# Designing a minibinder against UDP-glucose 4-epimerase

The target is UDP-glucose 4-epimerase from Bacteroidota.

Target sequence: MKRVDATDKAKNLIQQLKEKHGDLMFYQAGGCCEGTQPQCFRKGEFYLRYKDVCIGTIEDIEFWVDKDLFEYWKHAHFELDVIDAIGAGGFSLEVPLGKTFKVNYRIFTQDEINLLDEVKLNT

Starting binder sequence: GGKADAVIRAIKRLAKGFKISNRKEFEKEVFDLLKKYNLSKDELRRVKKALADFVRDKLDIADAKPDRSIEEIKNLRYFQAFVANLDAYVEANN

Predicted complex (target, then binder):
Amino acid sequence: MKRVDATDKAKNLIQQLKEKHGDLMFYQAGGCCEGTQPQCFRKGEFYLRYKDVCIGTIEDIEFWVDKDLFEYWKHAHFELDVIDAIGAGGFSLEVPLGKTFKVNYRIFTQDEINLLDEVKLNT
Amino acid sequence: GGKADAVIRAIKRLAKGFKISNRKEFEKEVFDLLKKYNLSKDELRRVKKALADFVRDKLDIADAKPDRSIEEIKNLRYFQAFVANLDAYVEANN
């Protein structure tokens, strides 16, 4: 059971960004509820910290989250999506294109929890 | 050369007061500064590298403190994101 997936709109935006920038990565900062938007960077250009957690890949792009965010949301599925508005989300590669990545969350069923993929820790 | 060094010093000075809450003012000041100096792509790459190293060092220090501040770490991570994509934003505004 994958922990993160993407809509077709998000996959299309990822391909556009890959063509322009090369390999990518996602990072979602920890924190309470508001302002925790996913951010897109060129792979290797965002410094990952010891406790950051990779929850999976989208189109071979790693999706990293803060450890505290993961502990809070470890039973939720992350669906990466796109809106056609500039969000509050700061400095992400898609923002100059008039787009904003967002995550739609849902809670895994108990059967899904028993089948979850393992995460990768930044060590 | 000299333009990149001046911009690095200026942005480091502005970064002393950076918080997520004042990020819009910080962005405007940096953007105005970059317009003023009109850096080449190579000069901007140098600026980005120096600032990335600077924020990484600040994060390492902040995270190592016995009384580490979650707020300080969050502000530095946001500044880190700004630095990581600075060139893409400059390119989009040219």

All structures and mutation effects described here are inferred from computational predictions, not measured.

## Helix 4 and its neighbors

Q: In the binder's helix 4, Q80 rests against target F46 and Y47 and hydrogen-bonds to the latter's backbone, while binder F82 touches target F91. What does Q80F+F82N do?

A: Predicted binding is essentially unchanged, so the starting sequence remains the best design so far. Both new side chains keep the same aromatic partners, although F80 gives up the hydrogen bond. These positions appear to accept quite different chemistry, at least when changed together.

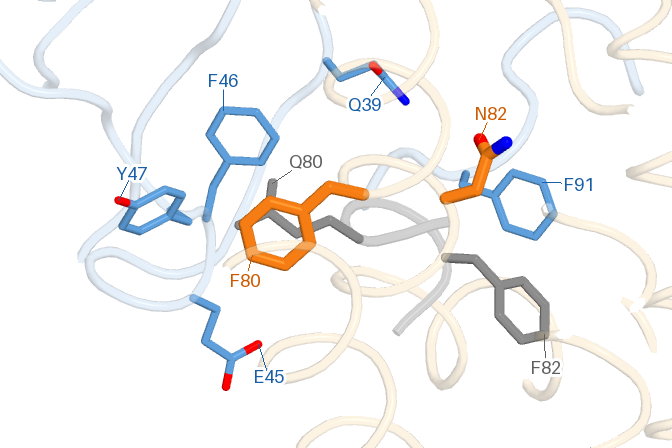
Q80F+F82N near target F46, Y47 and F91, with old side chains in gray, new ones in orange and target residues in blue. Dashes in these pictures mark polar contacts in a single prediction; the text counts only contacts that most of the models share.

Q: Binder L34 has no lasting contact with the target, and A88 only grazes target H21, R42, L93 and P96. How does L34V+A88I fare?

A: Predicted affinity increases, and both mutations are carried forward. I88 settles against target R42 and L93, while binder A84 gains a backbone hydrogen bond to target R42 and contact with target E45. Isoleucine plausibly fills space that alanine leaves empty, though the trial cannot separate its effect from that of L34V.

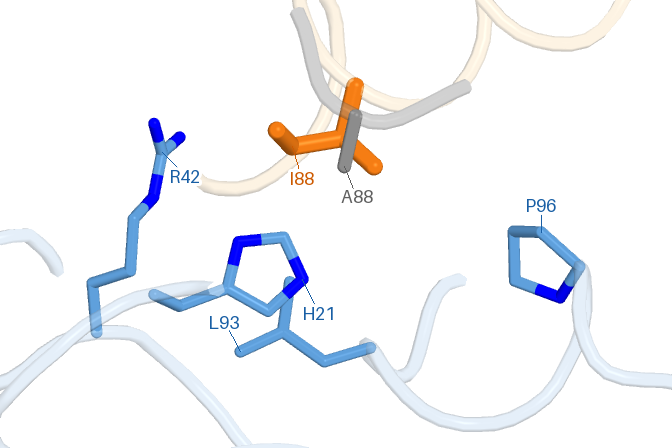
A88I among target H21, R42, L93 and P96.

Q: Binder F31 leans on target F91. Binder Y89 touches target F91, V95 and P96 and hydrogen-bonds to the target backbone at G90 and S92. What follows from F31V+Y89L?

A: This variant is predicted to bind more weakly and is dropped. V31 has no consistent target contact, and L89 merely brushes target G90 and F91. Shrinking both aromatic residues probably removes more than is recovered by new contacts from binder A81 and N85 to target F91.

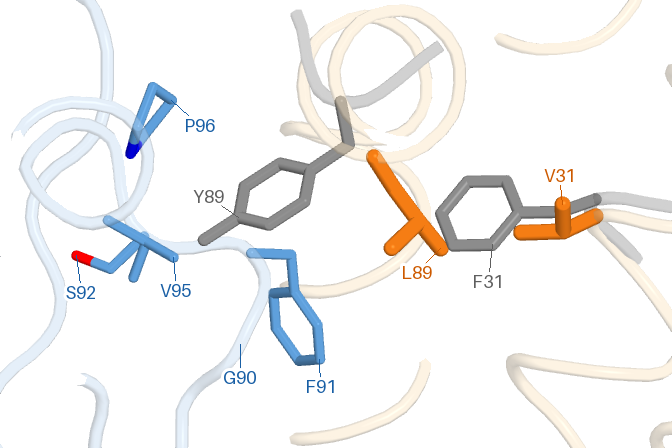
F31V+Y89L beside target G90, F91, S92, V95 and P96.

Q: Binder R56 lies against target Y47. Binder N85 touches target F41 and hydrogen-bonds to the backbone of target C40 and F91. What is the effect of R56Y+N85D?

A: Predicted affinity is far lower, and neither mutation is kept. Y56 still meets target Y47. D85 contacts target F41 and F91, but its hydrogen bonding shifts to the backbone of target S92. Unlike asparagine, a charged aspartate side chain cannot donate hydrogen bonds and is costly to bury, making N85D the likelier cause, although R56Y may contribute.

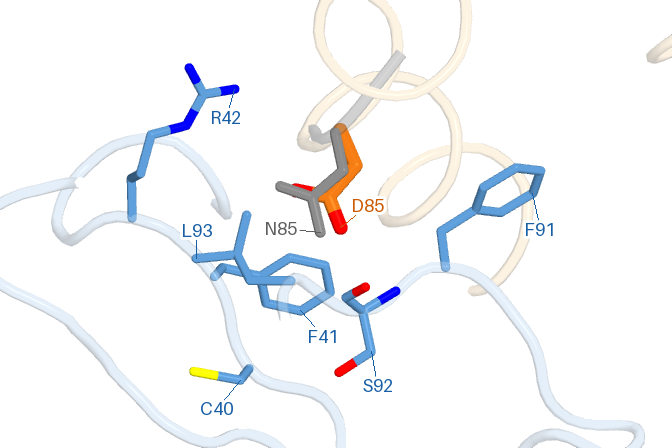
N85D with target C40, F41, F91 and S92.

Q: Binder Q80 touches target F46 and hydrogen-bonds to the backbone of target Y47. Binder A84 sits against target F41 and E45, its backbone bonded to target R42. What happens with Q80I+A84W?

A: The pair is predicted to be strongly deleterious and is discarded. No reliable bound arrangement emerges, so there are no new contacts to interpret. Tryptophan may be too large for the space alanine occupies, but an effect of Q80I cannot be excluded.

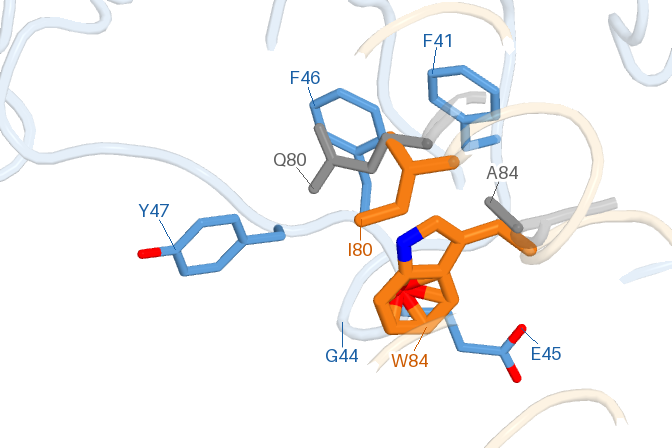
Q80I+A84W near target F41, E45, F46 and Y47.

Q: Binder Y78 lies against target G90. What does exchanging one aromatic side chain for another, Y78W, do?

A: Predicted binding is greatly reduced, so tyrosine stays. The variant cannot be placed on the target with confidence. One possible reason is that tryptophan's broader ring system does not fit here, though no dependable contacts are available to confirm it.

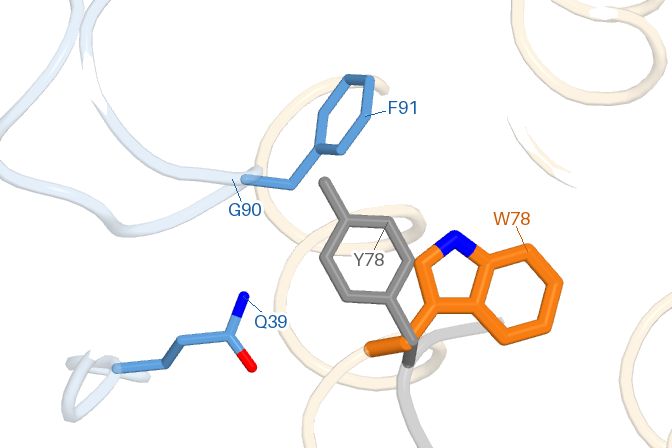
Y78W laid onto the earlier design's pose, with target Q39, G90 and F91.

## Around target Y47, R49 and F91

Q: Binder D60, in helix 3, hydrogen-bonds to target Y47 and forms a salt bridge with target R49. How does the charge reversal D60R fare?

A: It is predicted to be neutral and is not adopted. R60 only skims target Y47, and binder D63 also loses a salt bridge to target K51. The contacts do not explain this tolerance, although exposed salt bridges often contribute little because water competes for the charges.

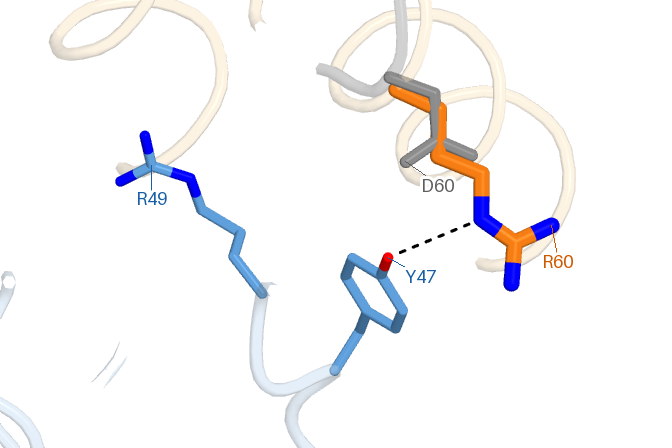
D60R beside target Y47 and R49.

Q: Binder R77 hydrogen-bonds to target Y27 and the backbone of target Y47, and forms a salt bridge with target D52. It also touches target F46 and R49, the latter positively charged like itself. What does R77L do?

A: The variant is predicted to bind more tightly and becomes the best design so far. L77 nestles against target Y27 and F46. Binder D60 gains packing with target Y47, and binder D63 switches its salt bridge from target K51 to K67. Leucine probably suits the aromatic surroundings and relieves repulsion from target R49, outweighing the lost polar bonds.

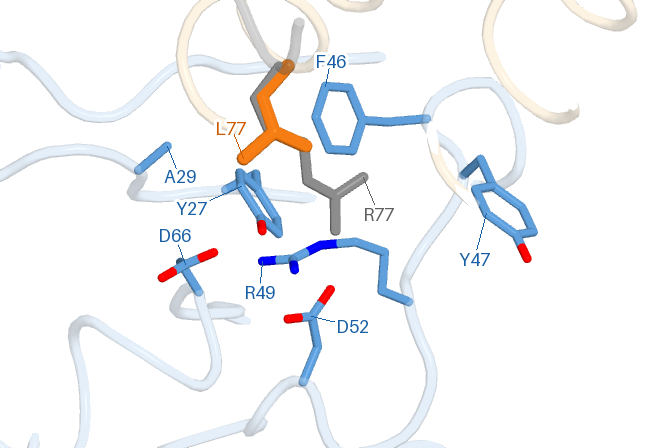
R77L among target Y27, F46, Y47, R49 and D52.

Q: Binder E27 touches target F91. Binder Y89 still contacts target F91, V95 and P96 and bonds to the target backbone at G90 and S92. What comes of E27K+Y89M?

A: Predicted affinity is higher, and both mutations join the best design so far. M89 retains only the contact with target F91. K27 touches that ring too and hydrogen-bonds to the backbone of target G90, while binder F18 and R23 also come to meet target F91. Closer enclosure of this ring may explain the gain. Neither mutation is isolated, but tyrosine at position 89 is evidently replaceable in this setting.

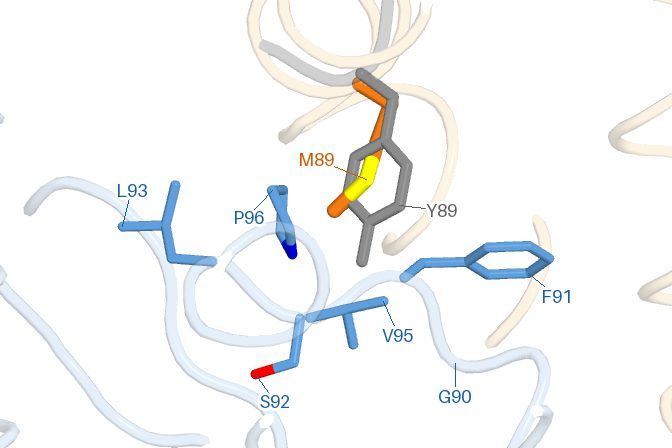
Y89M with target G90, F91, S92, V95 and P96.

## Along target R42 to R49 and toward P96

Q: Binder I73 makes only glancing contact with target R49. Does I73V change anything?

A: Predicted affinity stays about level, and isoleucine is retained. V73 meets target R49 just as lightly, suggesting that the removed carbon contributes little to the interface.

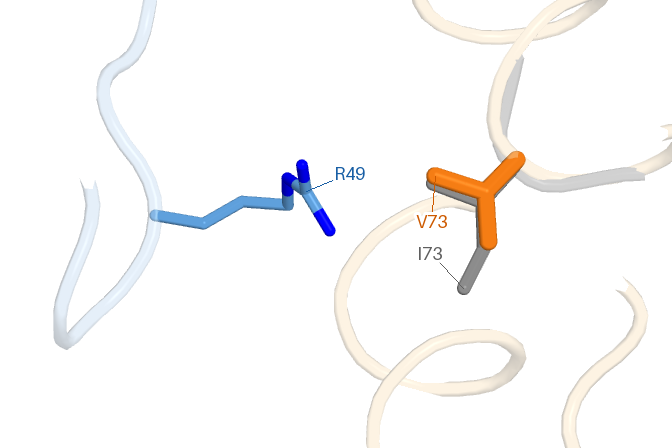
I73V beside target R49.

Q: Binder I20, in a loop, has no persistent target contact. Binder K48 forms a salt bridge with target E45 but sits near the positive target R42. What does I20N+K48Y do?

A: Predicted affinity decreases, and the pair is set aside. Y48 hydrogen-bonds to target E45, while N20 grazes target E34 and G35. Losing the salt bridge may cost more than removing the repulsion saves, or asparagine may unsettle the binder's loop.

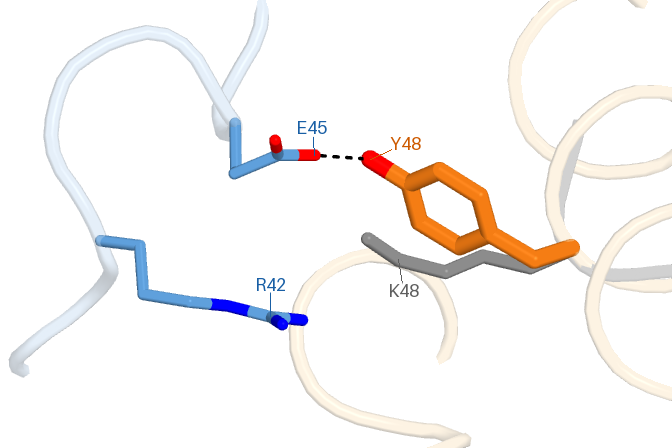
K48Y with target R42 and E45.

Q: Binder Q80 contacts target F46 and Y47 and hydrogen-bonds to the latter's backbone. What happens when Q80N shortens its side chain?

A: The mutation is predicted to be neutral, and glutamine stays. N80 keeps the hydrogen bond and the contact with target F46 but no longer rests against target Y47, which binder L59 now touches. The shorter amide seems able to do much the same job.

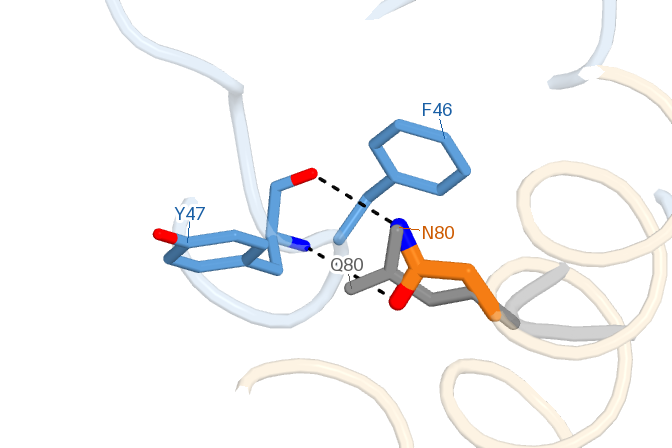
Q80N next to target F46 and Y47.

Q: Binder F82 touches target F91, and binder A92 touches target P96. How does F82W+A92E fare?

A: Predicted binding is reduced, so neither mutation is kept. Both positions hold their partners, and E92 adds a salt bridge to target K20. However, binder F18 and R23 lose target F91 as binder F31 and N85 gain it, and binder K27 loses its bond to target G90. The larger W82 may disturb this cluster, though A92E could share responsibility.

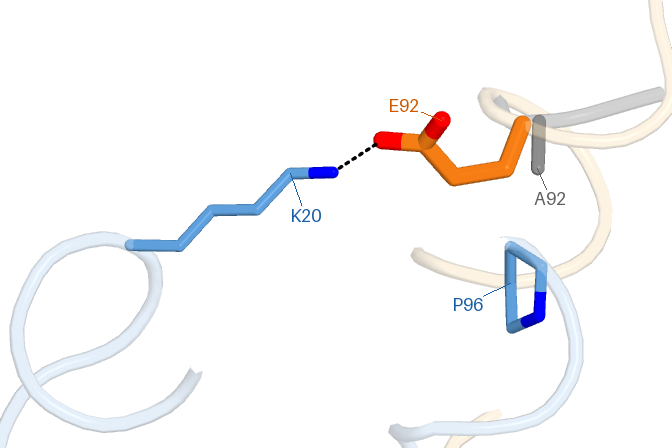
A92E near target K20 and P96.

## Target F41 and the glycine-rich loops

Q: The small binder residue A81 sits against target F41 and F91. What is the effect of A81K?

A: It is predicted to be deleterious, and alanine remains. K81 reaches target Y27, Q39, F41 and F46 and hydrogen-bonds to the backbone of target G35. Meanwhile, binder F18 and R23 lose target F91, and binder K27 loses its bond to target G90. Accommodating a long, charged side chain among aromatic rings probably costs more than its added contacts return.

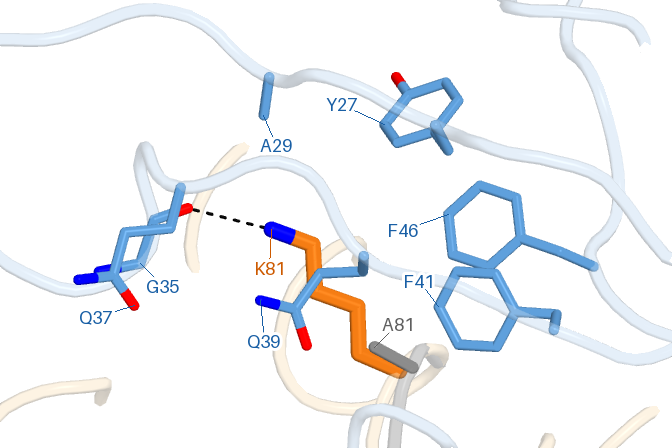
A81K among target Y27, G35, Q39, F41 and F46.

Q: Binder K27 touches target F91 and bonds to the backbone of target G90, while binder A81 meets target F41 and F91. What does K27G+A81K do?

A: This variant is predicted to bind more weakly than the best design so far and is dropped. G27 makes no stable target contact, and K81 lies against target Q39, F41 and F46. Binder F18 loses target F91, and binder L77 loses target Y27 and A29. Because A81K alone lowers predicted affinity, it may account for this result, leaving the effect of K27G uncertain.

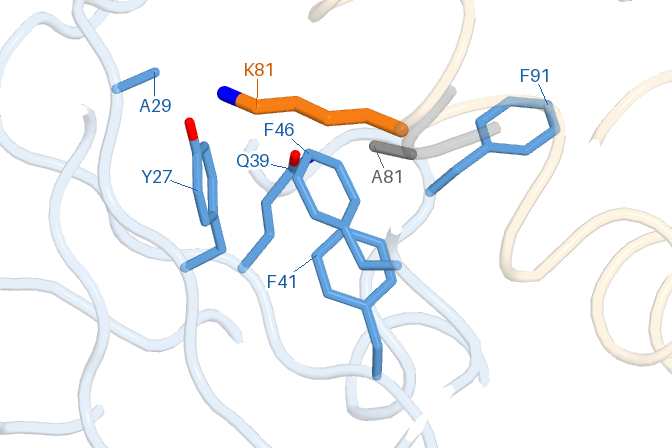
A81K with target Y27, A29, Q39, F41, F46 and F91.

Q: Binder K24 lightly brushes target G87, A88 and G89. Binder Y78 now rests on target A29 and G35 and hydrogen-bonds to the latter's backbone. What follows from K24R+Y78V?

A: Predicted binding is about the same, and the pair is not adopted. R24 skims target G89, while V78 contacts target F91 in place of tyrosine's partners. Together with Y78W, this suggests that position 78 tolerates shrinking better than enlargement, although the trials start from different designs and this one also changes position 24.

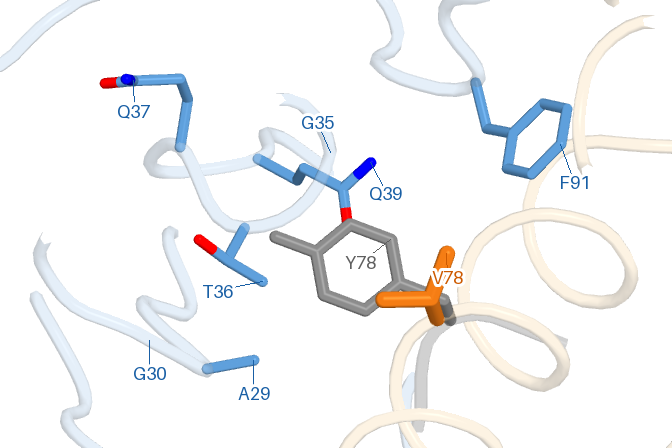
Y78V near target A29, G35 and F91.

Q: Binder L59 has only faint contact with target Y47 and R49, as does binder K74 with target A29 and G30. What does L59M+K74N do?

A: The pair is predicted to be neutral, leaving the best design so far as it is. M59 and binder D63 gain packing against target R49, and N74 touches target G30 and hydrogen-bonds to its backbone. These contacts may simply replace equally favorable ones with water.

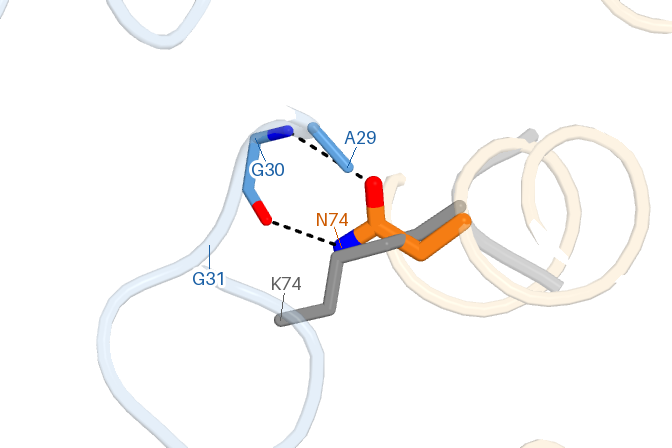
K74N beside target A29, G30 and G31.

Q: Binder K74 grazes target A29 and G30, and binder A81 lies against target F41 and F91. How does K74Q+A81S fare?

A: Predicted affinity hardly moves, and neither mutation is carried forward. Q74 touches target G30 and bonds to its backbone. S81 keeps target F41, loses target F91 and hydrogen-bonds to target Q39. Serine is probably small enough to fit where lysine is disruptive.

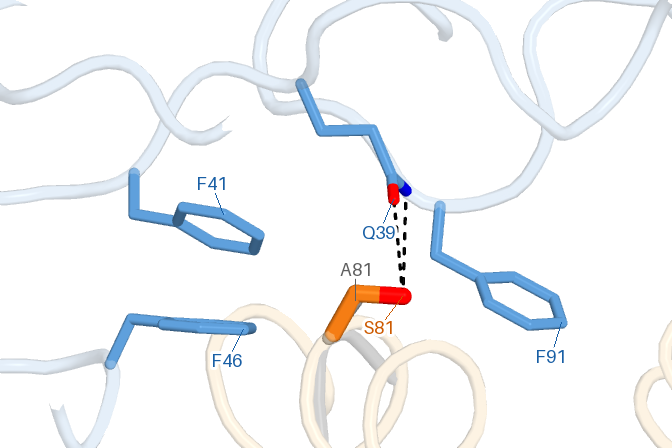
A81S among target Q39, F41, F46 and F91.

Q: Binder F18, in a loop, leans against target F91. What happens with F18E?

A: Predicted affinity is lower, so phenylalanine stays. E18 has no sustained target contact. Binder R23 also loses target F91, binder I70 loses target D68, and binder L77 loses target A29, although binder Y78 now reaches target F91. A charged side chain likely cannot replace phenylalanine in the nonpolar cluster around that ring.

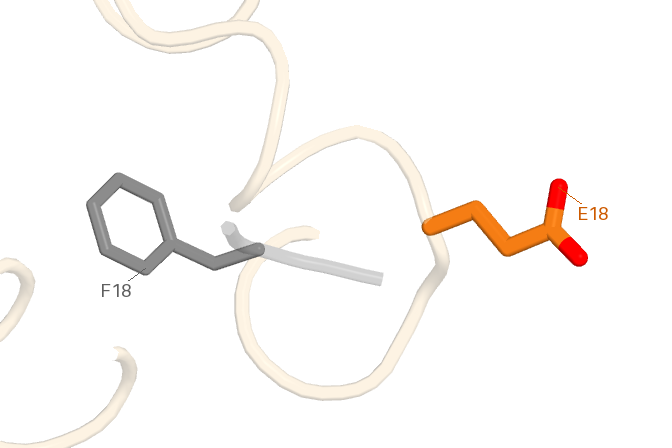
F18E with the old binder laid onto the new pose and no target residue close enough to be drawn.

## What this target wants from a binder

The best design overall carries E27K+L34V+R77L+A88I+Y89M. It is predicted to bind much more tightly than the starting design, and its interface is modelled with confidence.

Final binder sequence: GGKADAVIRAIKRLAKGFKISNRKEFKKEVFDLVKKYNLSKDELRRVKKALADFVRDKLDIADAKPDRSIEEIKNLLYFQAFVANLDIMVEANN

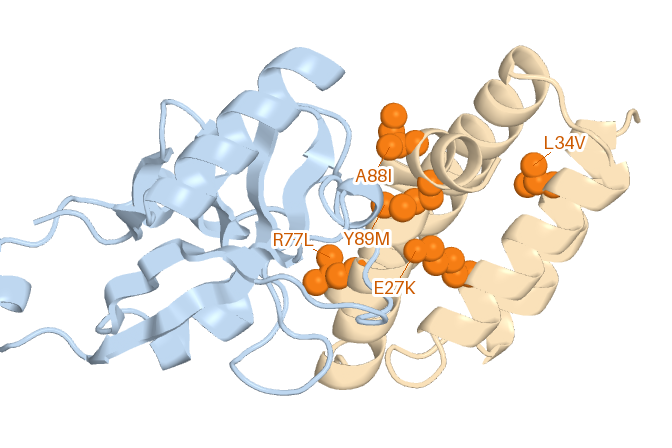
The whole final complex, with the target in pale blue, the binder in pale orange and side chains that differ from the start as orange spheres.

The predictions favor a closely fitting helix 4 as the core of the interface. Leucine at binder position 77, against target Y27, A29 and F46, is the only gain traced to a single mutation. Isoleucine at 88, introduced with L34V, supplies nonpolar bulk against target H21, R42 and L93. Small side chains appear best at binder 81 and probably 84, both facing target F41, while asparagine at 85 provides an amide for the backbone of target C40 and F91.

They also favor surrounding target F91, here with binder F18, A81, F82 and M89 and the long side chains of binder R23 and K27, which also hydrogen-bond to the neighboring target backbone. Binder K48, with its salt bridge to target E45, seems worth keeping. Binder positions 59, 60, 73, 74 and 80 allow some variation with little predicted change.

The predictions argue against tryptophan at binder 78, lysine at 81 and glutamate at 18. Paired mutations cast less certain suspicion on tryptophan at 82 or 84, aspartate at 85, and shrinking 31 and 89 together. An added hydrogen bond or salt bridge does not reliably raise predicted affinity, especially when packing around target F91 is disturbed along the way.